Interviewer: This site mixes exposed hydrocarbon with charges of both signs, across helix, strand and loop. How does a nanobody cover the greasy parts while satisfying the polar groups beside them? The target is an HTH domain-containing protein from Clostridium perfringens.

The target sequence: MLRNKEKQVFLFFTNNKGESVTSKKVADELKISDCTIRNYIKLLHDVLIKNGAEIISKKDQGYILRINNNLNFNTFIQKNNINSIKKINWIV

The starting nanobody: EVQLVESGGGLVQAGGSLGLSCSASGLTFRLNSFGWYRQAPGKQREFVARISLYGVAFYADTVKGRFTISRDNAKNTVYLQMNSLKPEDTAVYYCSSLDKDLHEYWGQGTLVTVSS

The predicted pose of the binder on its target:
């Protein structure tokens, strides 16, 4: 289960359809420090690795969500009530 | 500099077995997670298997039950044992590492060809 602030950060990844997301962009939108956002991204990765996905740091581009198991990830999305996206088909 | 070197690729008959190795240097091996990915000609690279820094393994559904990922922290090596191989498993297999800051590194790949 994602906590509220983790869900807010996660939505930036799911709303960007697999394109890179910079910690600065998230920090600007959520009005939270860049350092805090990077820490949330690491915590989010730890939850996602057990649920068929991972977050990868791309040098000079930010972070990207990579889906390793679409079924497990969609189940995770459903269990966490991610209202803006019902299905995510980001198979890399 | 981080280096990942795959080995063990080759030609194998359908139904056969093949073991791949990935030798890692220039990183703190025990603090990294590792994965295997594959890319067939004309297709996107796809996930095969991943192993966490504490040894928990995850697999793509297409290889579950046939492939086994493992790691040896003493030898700085990640393995992929592939059994019951199918022609659809033909691809270049890549080793990747992910450090605690989520920086990703890739090997150059090793070719696996499964003939019918």
């Amino acid at each position: 289960m994602l906590r509220n602030k983790e869900k807010q950060v996660f939505l930036f990844f799911t709303n960007n359809k697999g394109e890179s997301v910079t910690s600065k962009k998230v920090a600007d939108e959520l009005k939270i420090s860049d350092c805090t956002i990077r820490n949330y991204i690491k915590l989010l990765h730890d939850v996602l690795i057990k649920n068929g996905a991972e977050i990868i740091s791309k040098k000079d581009q930010g972070y990207i969500l990579r889906i390793n198991n679409n079924l497990n990830f969609n189940t995770f999305i459903q269990k966490n009530n991610i209202n803006s996206i019902k299905k995510i088909n980001w198979i890399v | 500099e981080v280096q990942l070197v795959e080995s063990g690729g080759g030609l194998v008959q359908a139904g056969g077995s093949l073991g791949l190795s990935c030798s890692a240097s220039g990183l703190t091996f025990r603090l990294n997670s590792f994965g295997w990915y594959r890319q067939a000609p004309g297709k996107q690279r796809e996930f095969v298997a991943r192993i966490s820094l504490y040894g928990v393994a995850f697999y793509a559904d297409t290889v579950k039950g046939r492939f086994t990922i493992s790691r040896d922290n003493a030898k700085n090596t990640v393995y992929l044992q592939m059994n019951s191989l199918k022609p659809e498993d033909t691809a270049v297999y890549y080793c990747s590492s992910l450090d605690k800051d989520l920086h990703e590194y890739w090997g150059q790949g090793t070719l696996v060809t499964v003939s019918s």

Designer: Every structure and binding outcome discussed here is a computational prediction, not a measurement. Numbering runs sequentially along each chain, without an antibody scheme.

At the start, the binder's CDR3 lies against the target's H45, I55 and I56, with flanking acids reaching K42, K58 and R66. CDR2 covers the target's I49 and K50 and pairs with its E54. In the framework, Y37 hydrogen bonds to the target's E54 and R66, F47 rests on N68, and D61 hydrogen bonds to N69. Each step is compared with the template, the best design so far.

Interviewer: What does L102W do in the binder's CDR3?

Designer: It is expected to reduce affinity. L102 nestles against the target's H45, I55 and Y63 while its backbone hydrogen bonds to that of S57. With tryptophan there is no reliable binding pose, perhaps because the indole is too bulky for that arrangement. Leucine stays.

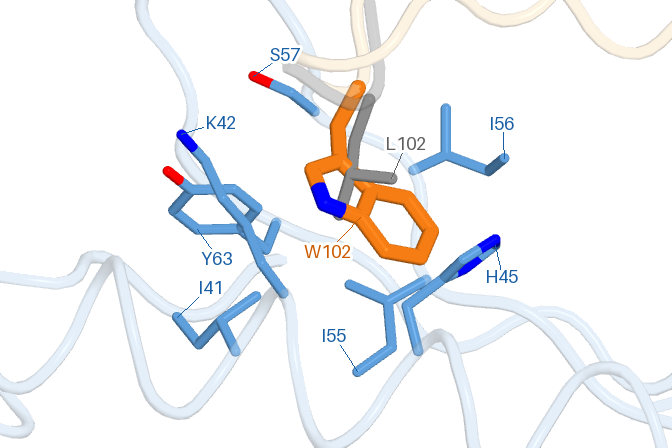
L102W laid onto the earlier pose near target H45, I55, S57 and Y63, with the old side chain gray, the new one orange and target residues blue. Here and below, any dashes link polar atoms that lie close in one sampled model; the description keeps to bonds found in a majority of the models.

Interviewer: And D101E/L102I, in the same loop?

Designer: Reduced affinity is expected, so the template stands. D101 forms a salt bridge with the target's K42. Glutamate keeps the charge but lengthens the reach, while isoleucine moves leucine's branch next to the backbone. The pose becomes uncertain, and either could be responsible.

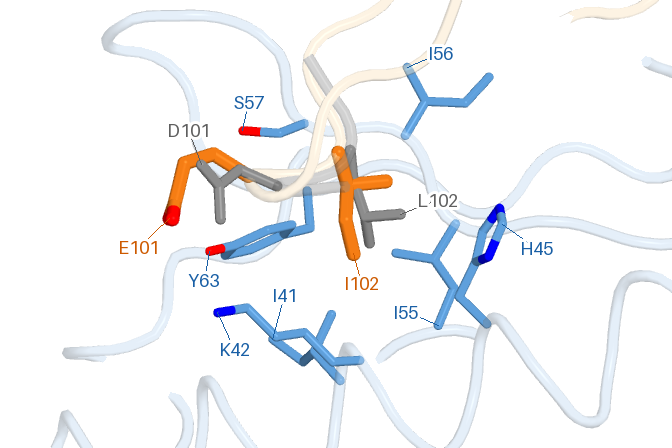
D101E/L102I near target K42, H45, I55 and S57.

Interviewer: What about F58H/L102I, which involves CDR2 too?

Designer: This pair is also expected to reduce affinity and is dropped. The binder's F58 lies on the target's I49 and K50, and histidine offers a smaller, more polar ring. No dependable pose emerges. Isoleucine 102 is common to both paired steps, which makes it a suspect without isolating it.

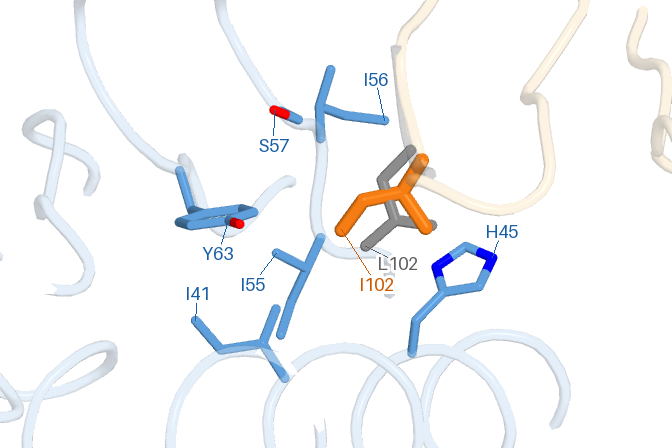
L102I beside target H45, I55, S57 and Y63.

Interviewer: How does R50K/F58Y fare, with both replacements in CDR2?

Designer: It is expected to enhance affinity and becomes the template. Like the arginine, the binder's K50 touches the target's I49 and pairs with E54, but it avoids a close approach to the positive R66. Y58 keeps the ring's contact with the target's I49 and K50. Less repulsion might help, though the replacements cannot be credited separately.

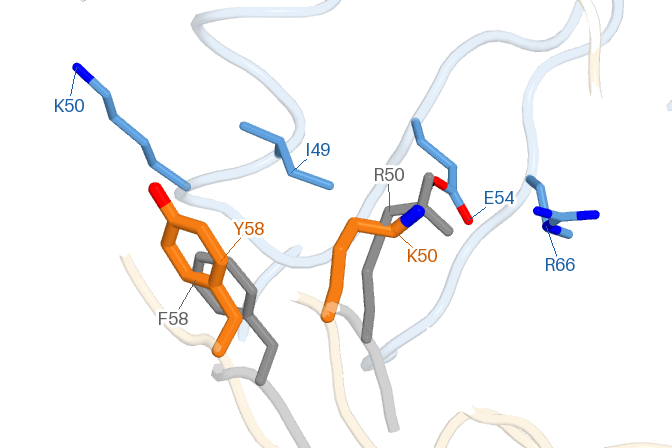
R50K/F58Y with target I49, K50, E54 and R66.

Interviewer: What follows from Y58Q/L102H?

Designer: A large reduction in affinity is expected, and neither is kept. The binder trades its ring on the target's I49 and K50, and its leucine on H45, I55 and Y63, for more polar groups. The model finds no convincing pose, plausibly because both patches lose hydrophobic cover.

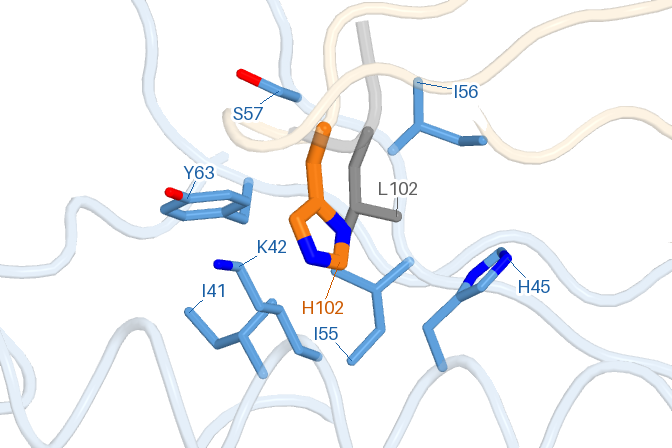
L102H near target H45, I55, S57 and Y63.

Interviewer: Take Y54D, alone in CDR2.

Designer: That replacement is expected to enhance affinity and is carried forward. Neither residue touches the target consistently, and the binder's L102 even loses contact with the target's Y63, so contacts do not explain the gain. An acid might suit the lysine-rich target at longer range.

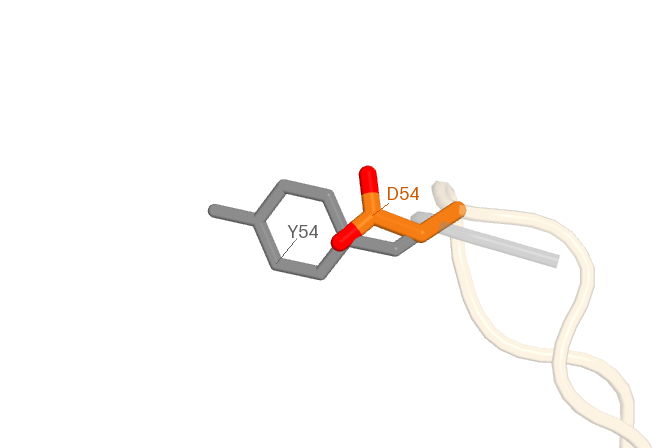
Y54D, with no target residue close enough to be drawn.

Interviewer: Back in CDR3, what about K100D/L102V?

Designer: Affinity is expected to fall sharply, leaving the template unchanged. The binder's K100 only grazes the target's K42, and aspartate there might look complementary. Valine, however, is shorter than leucine and may not reach H45 and I55 while keeping the backbone bond to S57. Without a trustworthy pose, the cause stays open.

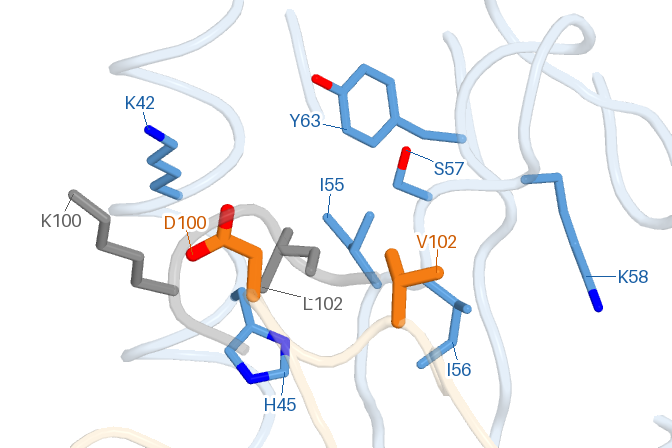
K100D/L102V laid onto the earlier pose near target K42, H45, I55 and S57.

Interviewer: What happens with K50Q in the binder's CDR2?

Designer: It is expected to reduce affinity, so lysine remains. Glutamine still touches the target's I49, but the salt bridge to E54 becomes a neutral hydrogen bond. The binder's L102 regains the target's Y63, evidently without compensating. As a lone replacement, this suggests that positive charge matters here.

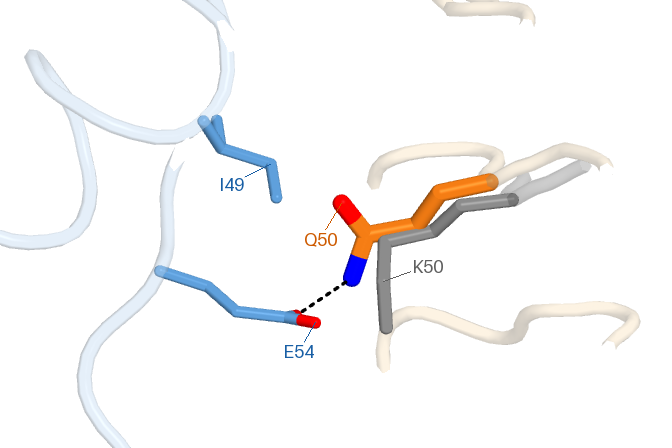
K50Q beside target I49 and E54.

Interviewer: And H103Q in CDR3?

Designer: Expected affinity is essentially unchanged. Histidine brushes the target's S57, and glutamine brushes S57 and K59. Such marginal contact probably gives neither much to contribute. The template keeps histidine.

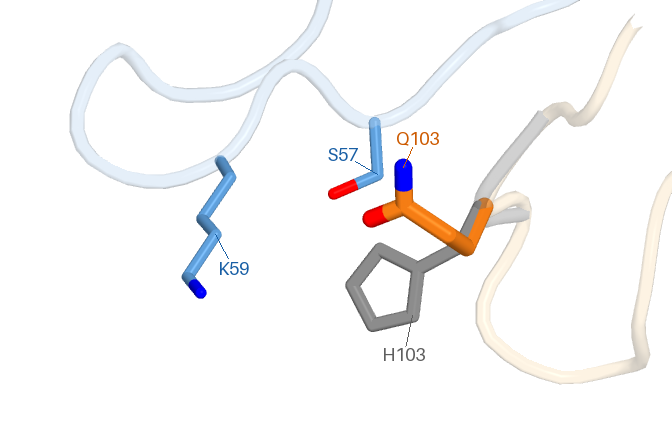
H103Q near target S57 and K59.

Interviewer: What does S33H/Y59T do, across CDR1 and CDR2?

Designer: Enhanced affinity is expected, and both join the template. Neither old residue has a lasting target contact. Now H33 lies against the target's I49, and the backbone of T59 hydrogen bonds to N69. The binder's S52 also reaches I49, and its D54 pairs with the target's K50, although the binder's own K50 comes near R66. CDR2 seems to settle differently, but which replacement drives that is unresolved.

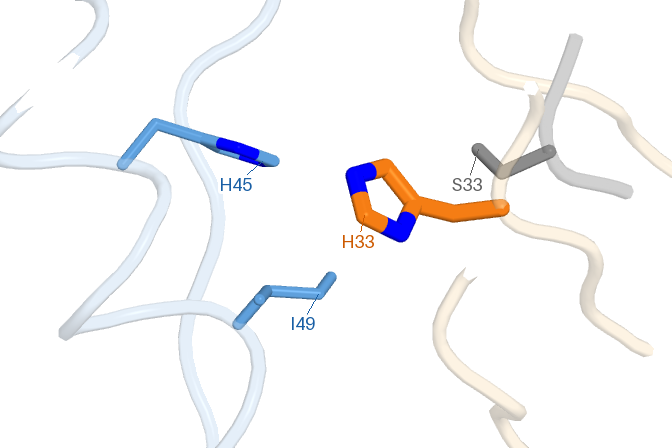
S33H beside target H45 and I49.

Interviewer: How about K50R/Y58K in the binder's CDR2?

Designer: This step is expected to reduce affinity greatly and is set aside. In the current template, Y58 has shifted onto the target's G52, N68 and N69, hydrogen bonding to N68. Lysine gives that up and lies against the target's K50, and the binder's T59 loses its bond to N69. Arginine 50 keeps its predecessor's contacts, so losing the tyrosine is the likelier cause.

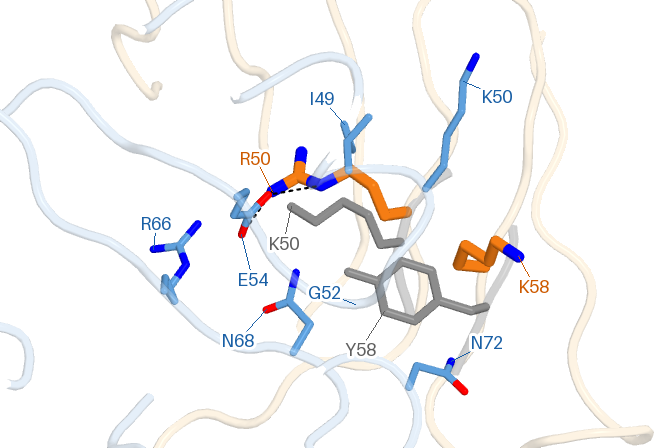
K50R/Y58K among target I49, K50, G52, E54, R66 and N68.

Interviewer: And K50R/L98I, spanning CDR2 and CDR3?

Designer: This combination is expected to enhance affinity, giving a new template. R50 preserves the contact with the target's I49 and the bridge to E54, still near R66. The binder's L98 touches the target's H45 and I56, whereas I98 lies on E54 and I56, and the binder's S52 leaves I49. Isoleucine may fit the strand better, but its effect is not isolated. Arginine's return also cautions against crediting lysine for the earlier gain.

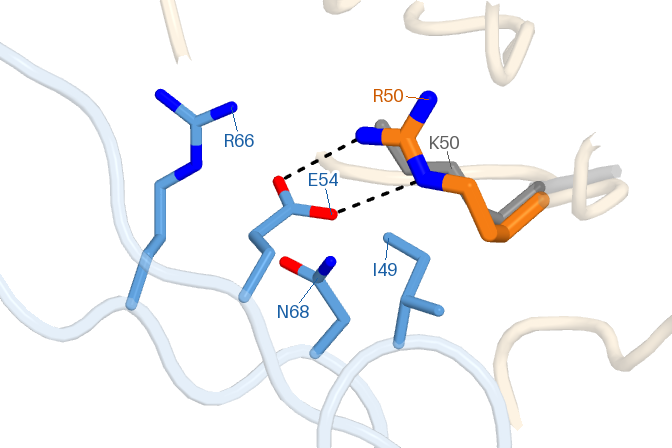
K50R with target I49, E54, R66 and N68.

Interviewer: What comes of D54Y/D101F, in the same two loops?

Designer: Affinity is expected to drop, and both aspartates stay. The binder's D54 pairs with the target's K50, and D101 with K42. Tyrosine merely rests on that K50, while phenylalanine skims S57. Rings appear to be poor substitutes for these salt bridges, though each one's share is unknown.

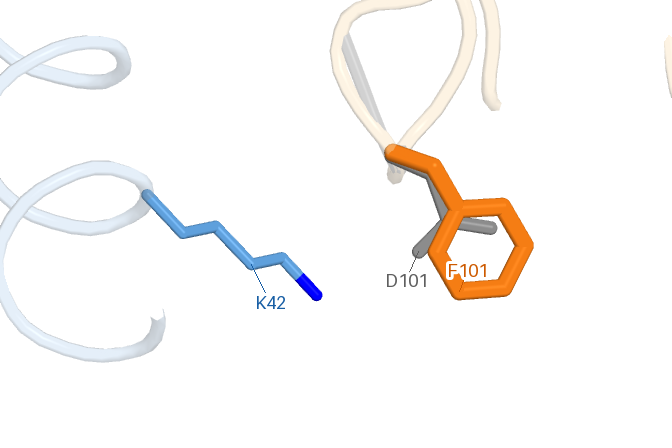
D101F near target K42.

Interviewer: Consider K100Q/E104F in CDR3.

Designer: A steep reduction in affinity is expected, so neither is adopted. The binder's K100 hardly meets the target's K42, but E104 lies on I56 and bridges to R66, despite sitting near the target's E54. No credible pose remains. Removing the partner for R66 is the more plausible cause, though the glutamine may contribute.

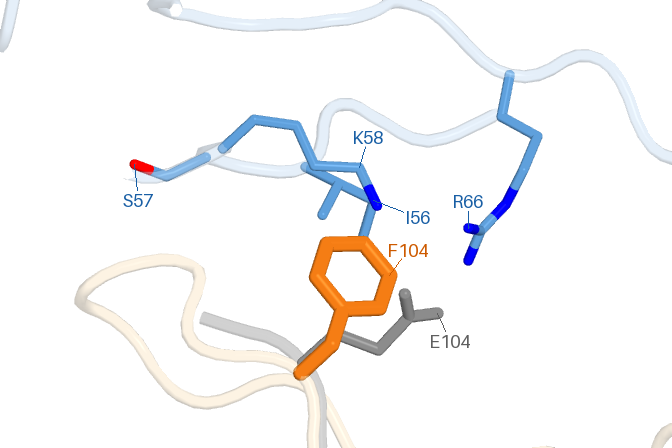
E104F laid onto the earlier pose near target I56, S57, K58 and R66.

Interviewer: What about Y58F/I98S, in CDR2 and CDR3?

Designer: It is expected to reduce affinity substantially, and the template holds. Without the hydroxyl, the binder's F58 lies on the target's G52 and N72 and makes no hydrogen bond to N68. Serine only skirts H45 and I56, where isoleucine covers E54 and I56.

Elsewhere, the binder's V56 leaves the target's K50 and T59 loses N69. The binder's H33 gains H45, R50 presses on E54, and E104 moves clear of that acid, but these apparently cannot offset the losses. Either replacement could be the main cause.

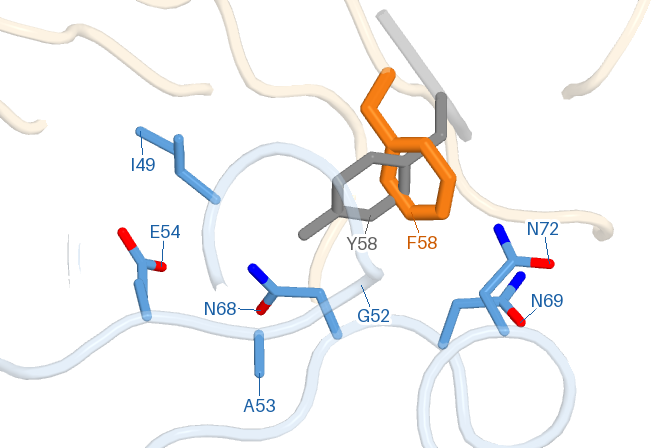
Y58F near target G52, N68, N69 and N72.

Interviewer: And V56G/L102K, again in those loops?

Designer: Here affinity is expected to be greatly reduced, and both are discarded. Glycine removes the side chain resting on the target's K50. Lysine puts a charge where leucine fits against H45, I55 and Y63, not far from the target's K42. The pose is no longer reliable, and either change could account for that.

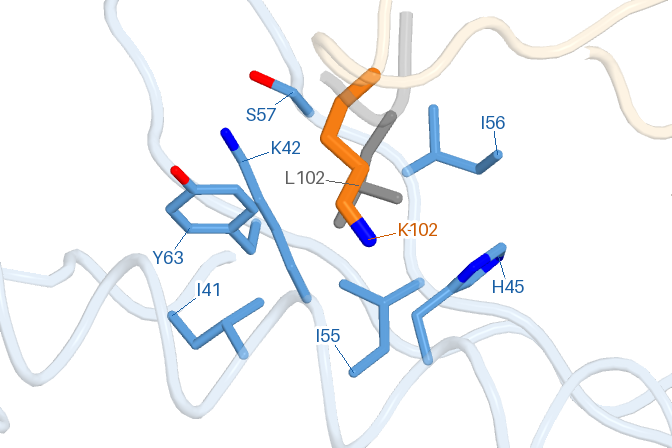
L102K laid onto the earlier pose near target K42, H45, I55 and Y63.

Interviewer: Which design comes out best overall?

Designer: The template from the K50R/L98I step. It carries S33H/Y54D/F58Y/Y59T/L98I relative to the start, with arginine restored at 50. Its interface is confidently modelled, and it is expected to have greatly enhanced affinity.

Its sequence: EVQLVESGGGLVQAGGSLGLSCSASGLTFRLNHFGWYRQAPGKQREFVARISLDGVAYTADTVKGRFTISRDNAKNTVYLQMNSLKPEDTAVYYCSSIDKDLHEYWGQGTLVTVSS

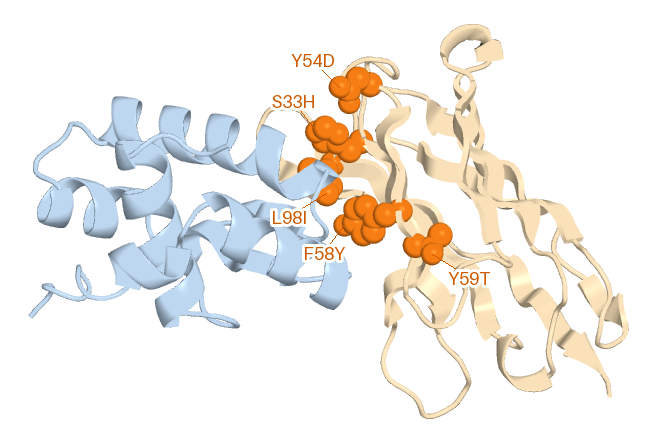
The whole final complex, with the target pale blue, the binder pale orange and side chains that differ from the start as orange spheres.

Interviewer: So what does this target want from a binder?

Designer: The predictions favor leucine at binder position 102, against the target's H45, I55 and Y63, with its backbone paired to S57. They favor a branched hydrophobic residue at 98 over I56, and tyrosine at 58 against G52, N68 and N69. The binder's H33 and V56 add cover on the target's I49 and K50, while T59 and the framework's Y37, F47 and D61 hold the region around E54, R66, N68 and N69.

Around that packing, they favor a positive residue at binder position 50 for the target's E54, and acids at 54, 101 and 104 for its K50, K42 and R66. Avoid neutralizing those charges, shrinking 98 or putting non-aromatic residues at 58, bearing in mind that most of this evidence comes from paired replacements. Be especially wary of changing L102, since every variant that does so loses a dependable pose.